Engineer: An arginine on a short helix stands out at this site on RelE, a bacterial addiction module toxin. The binder is an antibody Fv, numbered sequentially along each chain.

Target: MKLQYRPAAISDIGKPSDYIADVLKNRSAANRLKSKILAGVSLLGDNPYMGTPLSSRYDGVPEDIRFLVISKQLVFYKVTETGIEVIRVLDGRTDYLVHLFGAEEPE

Starting Fv: VH: QVQLQESGPGLVKPSETLSLTCSISGVSISSYVWSWIRQSPGKGLEWIGYIYNGRNTNYNPSLKSRLTISVDTSKNQFSLKITSVTAADTAVYYCASHRRRRSSGLKYWGQGTPVTVSS VL: EIVLTQSPATLSVSPGGRASLSCRASQSVLDFFSWYQQKPGQAPRLVIYGATNLATDISPRFSGSRSGTDFNLTISRMQSGDFAVYFCQQQVSDPETFGQGTKLEIK

Folding the sequences together gives this model.
């Protein structure tokens, strides 16, 4: 299974861990968060359908998006013909559907 | 108003197929996620799986190889089949549903139907 | 799979008293969390959804709360109809799981 991250997903993983490390001055917590997310995503290679279908929880969303919860972060992904595509990593305490279906951030 | 009712044989022989139907009234089958849940003294409440949009299924991994959940839209019913049953499948079986919206919980339940697996 | 551990297994409360039931999740479930009441010979009945929201036709004597992965159900001014078995449930991750139950009985 090929594992790919969209640019926005890479940024999503970096921003909260950078905040914890740089603003809250807690690099070990920042490293633990990033490591947990990456470890959880790596399990999708052997278990591509382990995530919950988003459309089973919300009407009006694409049927091919699934999610995992890791340390209060929602990892949104698709299972493609060639592997796994990680779309976003969003804080589950926010209005994450708005962020998920808004414009992708190029930065 | 919204009512769910399970039906099917209460006694199934080991190695055979358990087959249950849930009849739905008072709501469109397309608006909800339709679940099967069972309850036994040894295991408590156990999620079996669900179906929505007539074809989208997700199954408990522990049962997945033996499960089929399907919908008959014309009868407003959904069904459960578990193949190769053993005594461990003896339970009260419930159909239940939740809305497709955030954190809704299982609002509607059938009354439950006991199924015994025995020779 | 996410394990929900309820405590205590049995709770004895005098009529008119206050009950507090606990459920702990083995990992984050956000607000995809519900409480159910079950009386003998009946199906479970939804009491609380979204961790804190009162279900339709449930007395406001029932209250749900969350602190991290710890969830509580509180019942004030206990009435005869409140003595039952209570289950917690998570729906954030498939397989959906239930706690083992807390029996609430007359002291």
């Amino acid at each position: 299974m090929k594992l790919q991250y969209r640019p926005a997903a890479i940024s999503d993983i970096g921003k909260p861990s950078d905040y914890i490390a740089d603003v809250l001055k807690n690099r070990s917590a920042a490293n633990r968060l990033k490591s947990k997310i990456l470890a959880g995503v790596s399990l999708l290679g052997d278990n591509p359908y382990m995530g919950t279908p988003l459309s089973s929880r919300y009407d009006g969303v694409p049927e091919d998006i699934r999610f995992l919860v890791i340390s209060k972060q929602l990892v949104f992904y698709k299972v493609t013909e060639t592997g796994i595509e990680v779309i976003r990593v969003l804080d589950g305490r926010t209005d994450y559907l708005v962020h998920l279906f808004g414009a992708e951030e190029p930065e | 108003q919204v009512q769910l009712q399970e039906s099917g044989p209460g006694l199934v022989k080991p190695s055979e197929t358990l087959s249950l139907t849930c009849s739905i009234s008072g709501v469109s089958i397309s608006s909800y996620v339709w679940s099967w849940i069972r309850q036994s003294p040894g295991k408590g409440l156990e999620w079996i799986g669900y179906i929505y949009n007539g074809r989208n299924t997700n199954y408990n991994p522990s049962l997945k190889s033996r499960l089929t959940i399907s919908v008959d839209t014309s009868k407003n019913q959904f069904s459960l089949k578990i193949t190769s049953v053993t005594a461990a499948d003896t339970a009260v079986y419930y159909c239940a549903s939740h809305r497709r919206r955030r954190s809704s919980g299982l609002k509607y339940w059938g009354q439950g139907t006991p199924v015994t697996v025995s020779s | 799979e996410i394990v929900l551990t309820q405590s205590p297994a049995t709770l004895s409360v005098s009529p008119g008293g206050r009950a507090s039931l606990s459920c702990r999740a083995s990992q984050s479930v956000l607000d995809f969390f519900s409480w159910y009441q079950q009386k003998p010979g009946q199906a479970p009945r939804l009491v609380i959804y979204g961790a804190t929201n009162l279900a339709t036709d449930i007395s406001p004597r029932f209250s749900g709360s969350r602190s991290g992965t710890d969830f509580n159900l509180t019942i004030s001014r206990m009435q005869s109809g409140d003595f039952a078995v209570y289950f917690c449930q998570q729906q954030v991750s498939d397989p959906e799981t239930f706690g083992q139950g807390t029996k609430l009985e007359i002291k």

Analyst: That is target R57, which forms salt bridges with light-chain D94 and E96 and a backbone hydrogen bond with heavy-chain R101. All structures and outcomes here come from prediction, not measurement.

Engineer: What does light-chain D94W do in CDR-L3?

Analyst: It is predicted to be very harmful. Besides its salt bridge, the aspartate has a backbone hydrogen bond to target T52; with tryptophan, no reliable pose emerges. Lost charge or added bulk could be responsible.

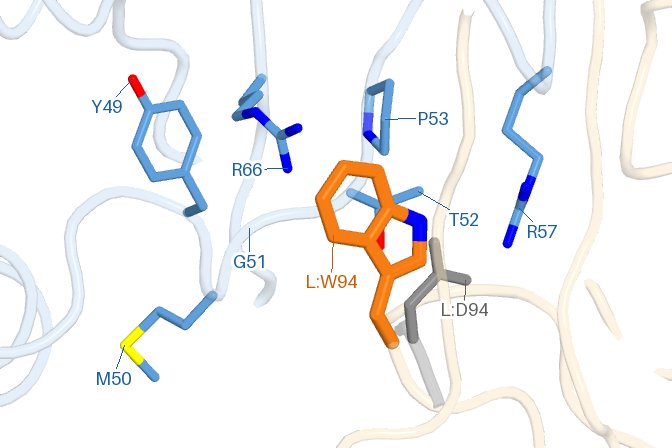
Light-chain D94W overlaid on the earlier pose near target T52 and R57, with the old side chain gray, the new orange and target residues blue. Dashes in these pictures mark polar contacts in a single prediction; only those that persist from model to model count as bonds in the text.

Engineer: And heavy-chain Y52H/R55Y in CDR-H2?

Analyst: The pair underperforms badly in silico. The original tyrosine hydrogen-bonds to target S55 and rests against S55 and S56, while the arginine pairs with target E63. The variant cannot be placed confidently; a shorter ring and a missing charge are both plausible causes.

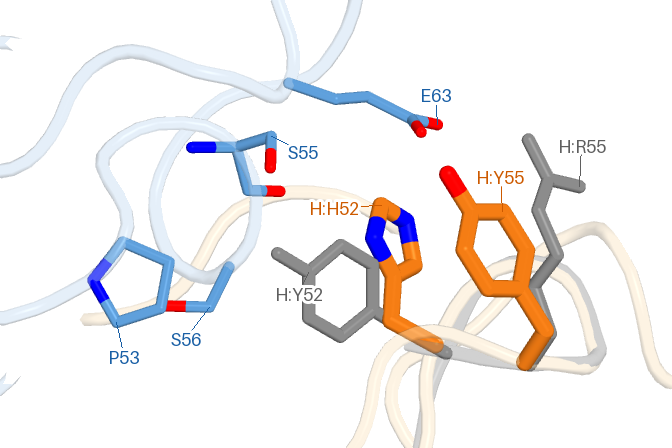
Heavy-chain Y52H/R55Y overlaid on the earlier pose near target S55, S56 and E63.

Engineer: How about heavy-chain R102T in CDR-H3?

Analyst: The prediction is severe damage. Arginine lies against target Y58, whereas threonine leaves the pose uncertain. Its branching close to the backbone may suit this loop poorly.

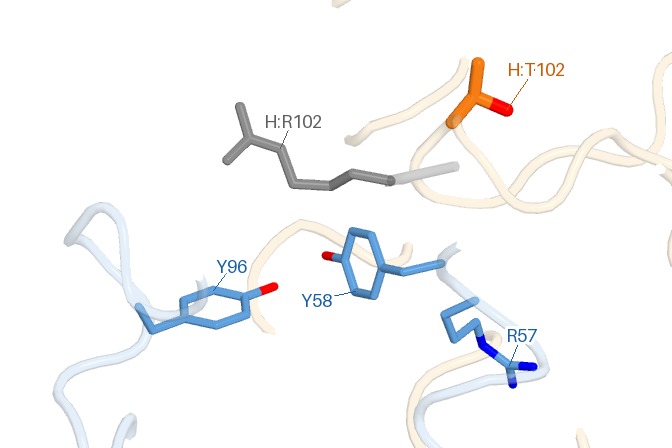
Heavy-chain R102T beside target R57, Y58 and Y96.

Engineer: What about heavy-chain R102G with light-chain F32W in CDR-L1?

Analyst: This variant outperforms the start in silico and becomes the running best. Glycine gives up the contact with target Y58 but bonds backbone to backbone with R57. Tryptophan covers target R57 and Y58, as phenylalanine does. A more flexible loop or a broader ring may help, but the swaps are not separated.

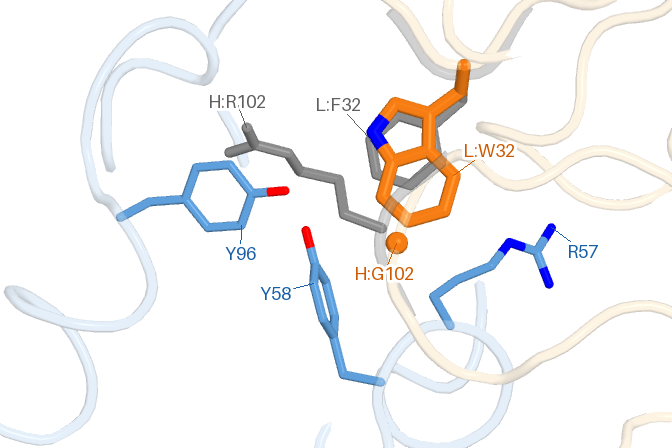
Heavy-chain R102G and light-chain F32W beside target R57 and Y58.

Engineer: From there, heavy-chain R101S in CDR-H3?

Analyst: That swap is predicted to be highly damaging, with no dependable pose. The arginine bonds to target R57 through its backbone, which serine could also supply, so the contacts do not explain the loss.

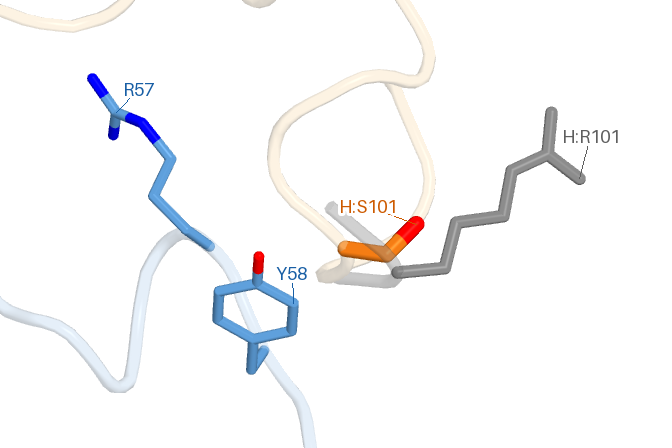
Heavy-chain R101S overlaid on the earlier pose near target R57 and Y58.

Engineer: How does light-chain D94E/E96Y fare in CDR-L3?

Analyst: It underperforms the running best by a wide margin in silico. Both acidic partners of target R57 change, one growing longer and the other losing its charge. Disrupted charge pairing is a reasonable guess, though there is no trustworthy pose to confirm it.

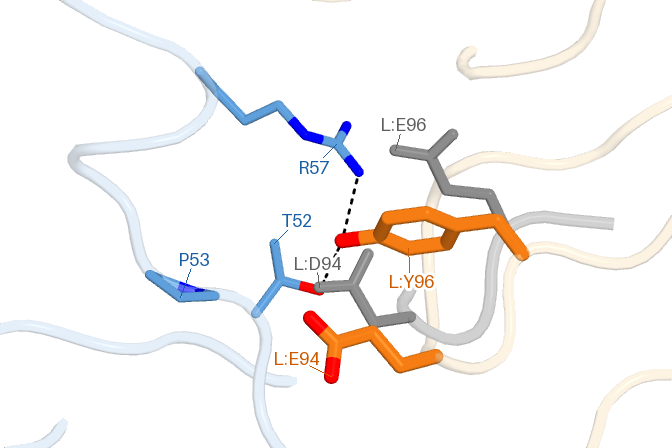
Light-chain D94E/E96Y beside target T52, P53 and R57.

Engineer: And heavy-chain R55K with light-chain S93G?

Analyst: Together they are predicted to be helpful, and both carry forward. By now the arginine has no stable target contact, and lysine only grazes target E63. The serine brushes target T52 and R57, while glycine makes no lasting contact.

The larger changes lie elsewhere. Light-chain S28 gains a hydrogen bond to target S71, and light-chain V92 meets target F67. Meanwhile, light-chain L30 leaves target G92, and light-chain D94 loses its bonds to target T52 and R57. Glycine may let CDR-L3 resettle, though either swap could matter.

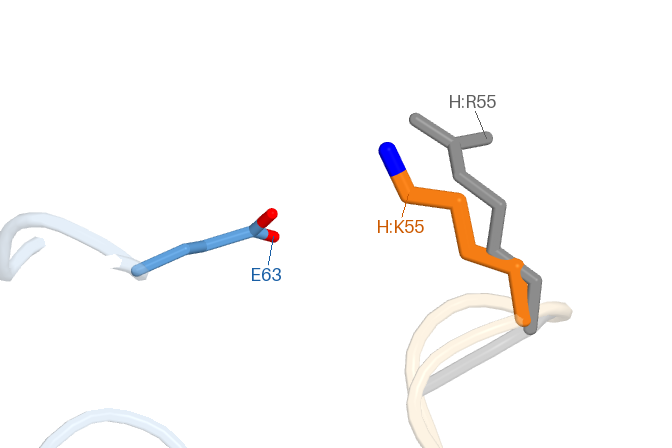
Heavy-chain R55K beside target E63.

Engineer: What happens with heavy-chain R100S and light-chain S28A?

Analyst: They are predicted to do great harm, leaving the pose unresolved. The CDR-H3 arginine forms a salt bridge with target D59, bonds to the backbones of S55 and D59, and lies along S56 and Y58. Serine lacks that reach and charge. In CDR-L1, alanine removes the hydroxyl that bonds to target S71. Either loss could contribute.

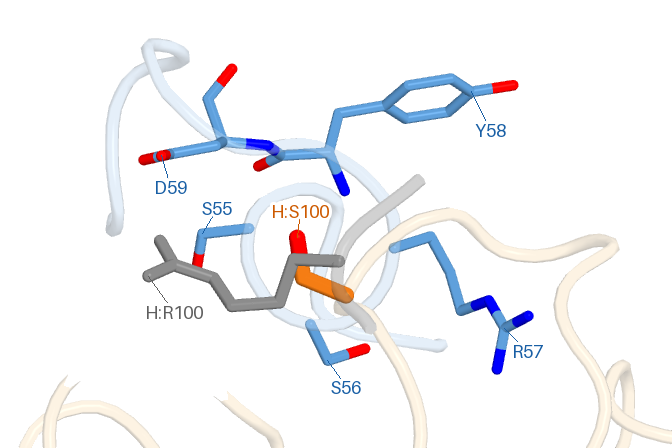
Heavy-chain R100S overlaid on the earlier pose near target S55, Y58 and D59.

Engineer: And light-chain D94L alone?

Analyst: It is predicted to be advantageous, giving a new running best. At this stage the aspartate only skims target Y49 and M50. Leucine settles against target G51 and T52 and makes a backbone hydrogen bond with M50. With the salt bridge already gone, a medium-sized nonpolar side chain apparently fits better. The earlier tryptophan is bulkier and replaces an aspartate that is still paired.

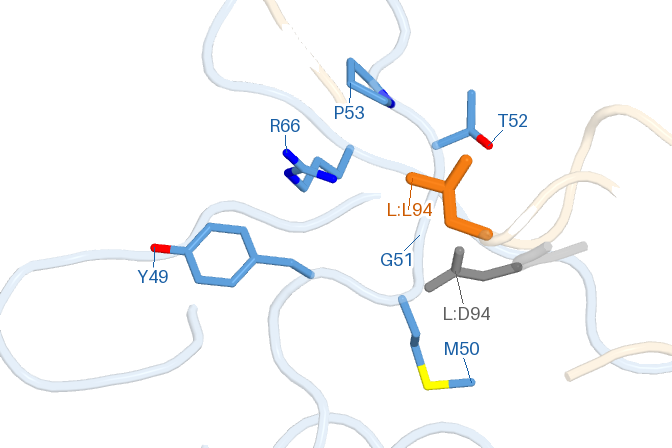
Light-chain D94L beside target M50, G51 and T52.

Engineer: What of heavy-chain R100K with light-chain L94F?

Analyst: That combination underperforms in silico. Lysine keeps the salt bridge to target D59 and touches Y58, but lacks arginine's bond to the S55 backbone. Phenylalanine rests on target M50 without leucine's backbone bond or its contacts with G51 and T52. Heavy-chain H98 also loses a hydrogen bond to target R57. Preserving charge and hydrophobicity seems insufficient when shapes change.

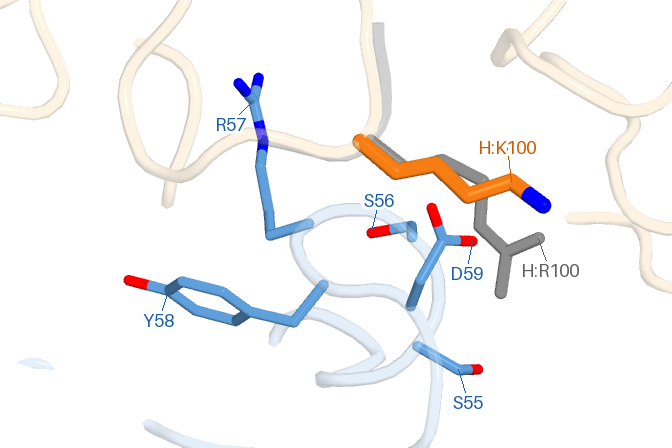
Heavy-chain R100K beside target S55, Y58 and D59.

Engineer: How about heavy-chain Y52M with light-chain W32L?

Analyst: This is predicted to be very damaging, and no convincing pose appears. Methionine cannot reproduce tyrosine's hydrogen bond to target S55. The tryptophan now spans target R57, F67, V69 and L74, a largely hydrophobic surface that leucine is probably too small to cover. The share due to each swap is unknown.

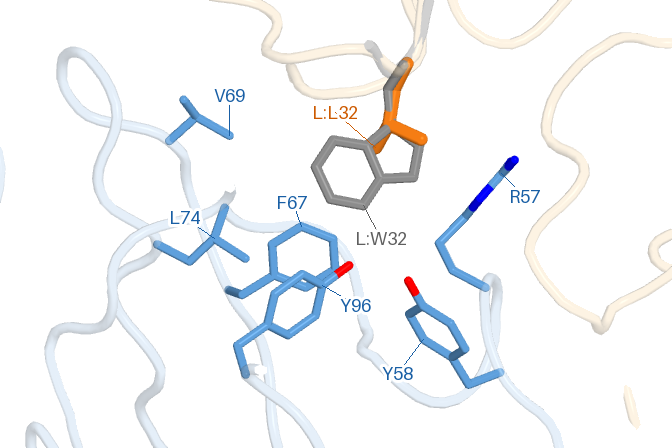
Light-chain W32L overlaid on the earlier pose near target R57, F67, V69 and L74.

Engineer: And heavy-chain G102S with light-chain S28G?

Analyst: In silico, the variant greatly underperforms. The new serine retains glycine's backbone bonds to target R57 and adds contact with Y58. The new light-chain glycine loses the hydrogen bond to target S71, merely brushing it and V69.

Some contacts appear elsewhere, including light-chain Q27 with target V69. However, heavy-chain V33 leaves target S56, heavy-chain K55 loses the salt bridge it has by now with target E63, and heavy-chain H98 loses its bond to target R57. These scattered losses may outweigh the gains.

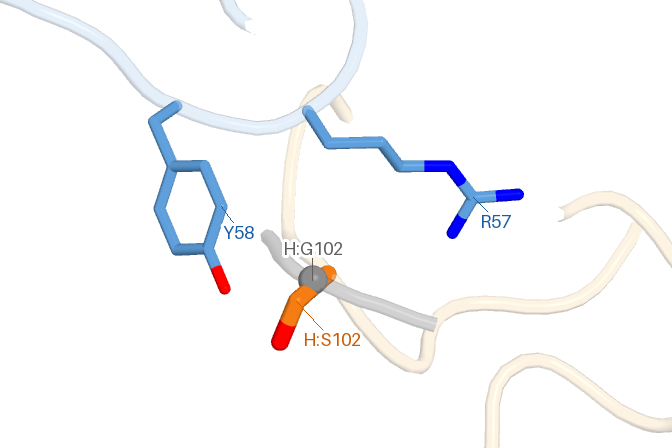
Heavy-chain G102S beside target R57 and Y58.

Engineer: What if heavy-chain G102S comes with light-chain L94D?

Analyst: The pair is predicted to be severely harmful, without a reliable pose. Serine may restrict the loop where glycine bonds to target R57, while aspartate puts charge where leucine meets target G51 and T52. Neither serine variant tests that swap alone.

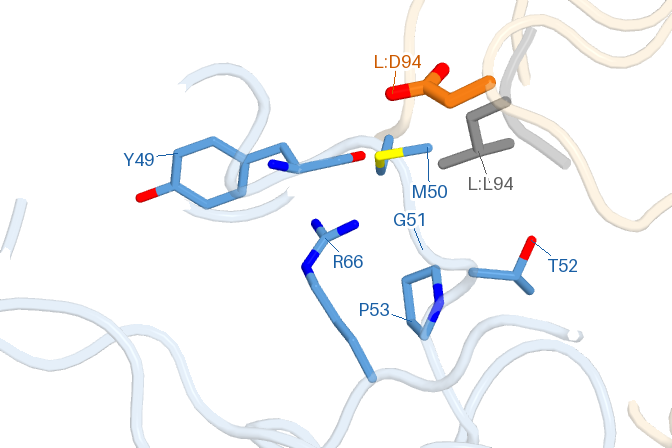
Light-chain L94D overlaid on the earlier pose near target M50, G51 and T52.

Engineer: And heavy-chain Y52Q/H98M?

Analyst: It underperforms sharply in silico, and its placement is uncertain. Glutamine removes the ring lying against target S55 and S56. In CDR-H3, methionine replaces a histidine that both touches and hydrogen-bonds to target R57. Flexible chains may be poor substitutes for these polar rings.

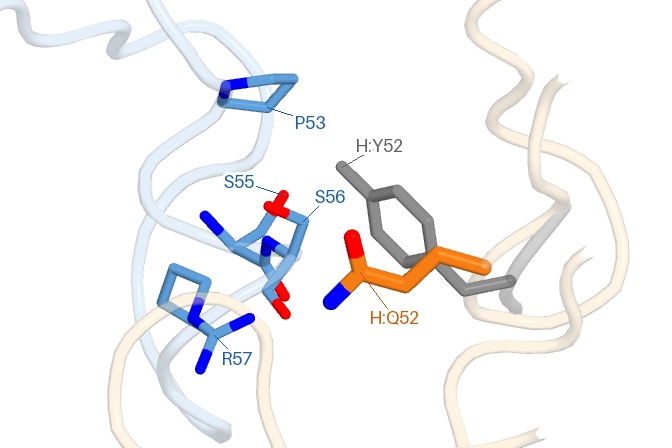
Heavy-chain Y52Q overlaid on the earlier pose near target S55 and S56.

Engineer: What does heavy-chain R100F/G102Y do?

Analyst: Major damage is predicted, with no credible pose. Phenylalanine cannot form arginine's salt bridge with target D59, and tyrosine may crowd the spot where glycine approaches target R57.

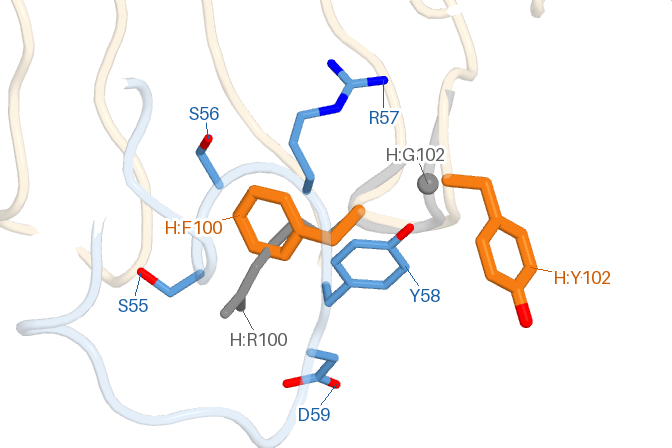
Heavy-chain R100F/G102Y overlaid on the earlier pose near target R57, Y58 and D59.

Engineer: Which design comes out best overall?

Analyst: The one carrying heavy-chain R55K/R102G and light-chain F32W/S93G/D94L. It far outperforms the start in silico, although confidence in its predicted interface is moderate.

Its sequence: VH: QVQLQESGPGLVKPSETLSLTCSISGVSISSYVWSWIRQSPGKGLEWIGYIYNGKNTNYNPSLKSRLTISVDTSKNQFSLKITSVTAADTAVYYCASHRRRGSSGLKYWGQGTPVTVSS VL: EIVLTQSPATLSVSPGGRASLSCRASQSVLDWFSWYQQKPGQAPRLVIYGATNLATDISPRFSGSRSGTDFNLTISRMQSGDFAVYFCQQQVGLPETFGQGTKLEIK

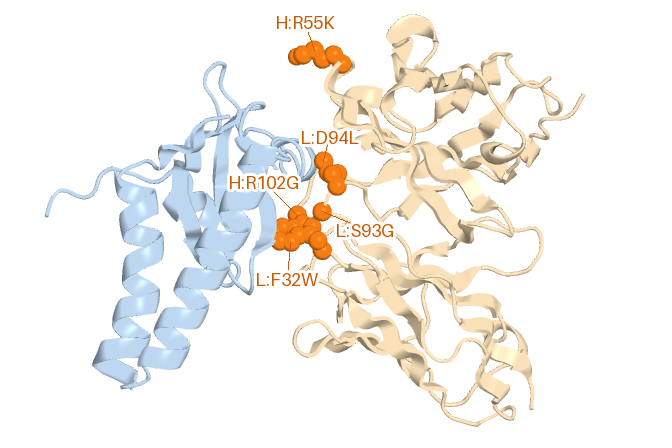
The whole final complex, with the target pale blue, the binder pale orange and side chains that differ from the start as orange spheres.

Engineer: So what does this target want from a binder?

Analyst: The predictions favor surrounding target R57 with CDR-H3 backbone hydrogen bonds, heavy-chain H98 and a broad aromatic at light-chain 32, paired with glycine at heavy-chain 102. They favor arginine at heavy-chain 100 for target D59 and S55, tyrosines at heavy-chain 50 and 52 for the target's helical serines, and a positive charge near target E63.

On the light chain, the preferred design keeps the S28 hydroxyl for target S71 and nonpolar L30 and V92 against target V69. Leucine suits light-chain 94 once the salt bridge there is gone.

The predictions argue against light-chain D94W and heavy-chain R101S and R102T individually. With less certainty, because the evidence comes from paired swaps, they also discourage replacing heavy-chain Y52 or R100, enlarging heavy-chain G102, shrinking light-chain S28 or W32, and removing the charge of light-chain E96.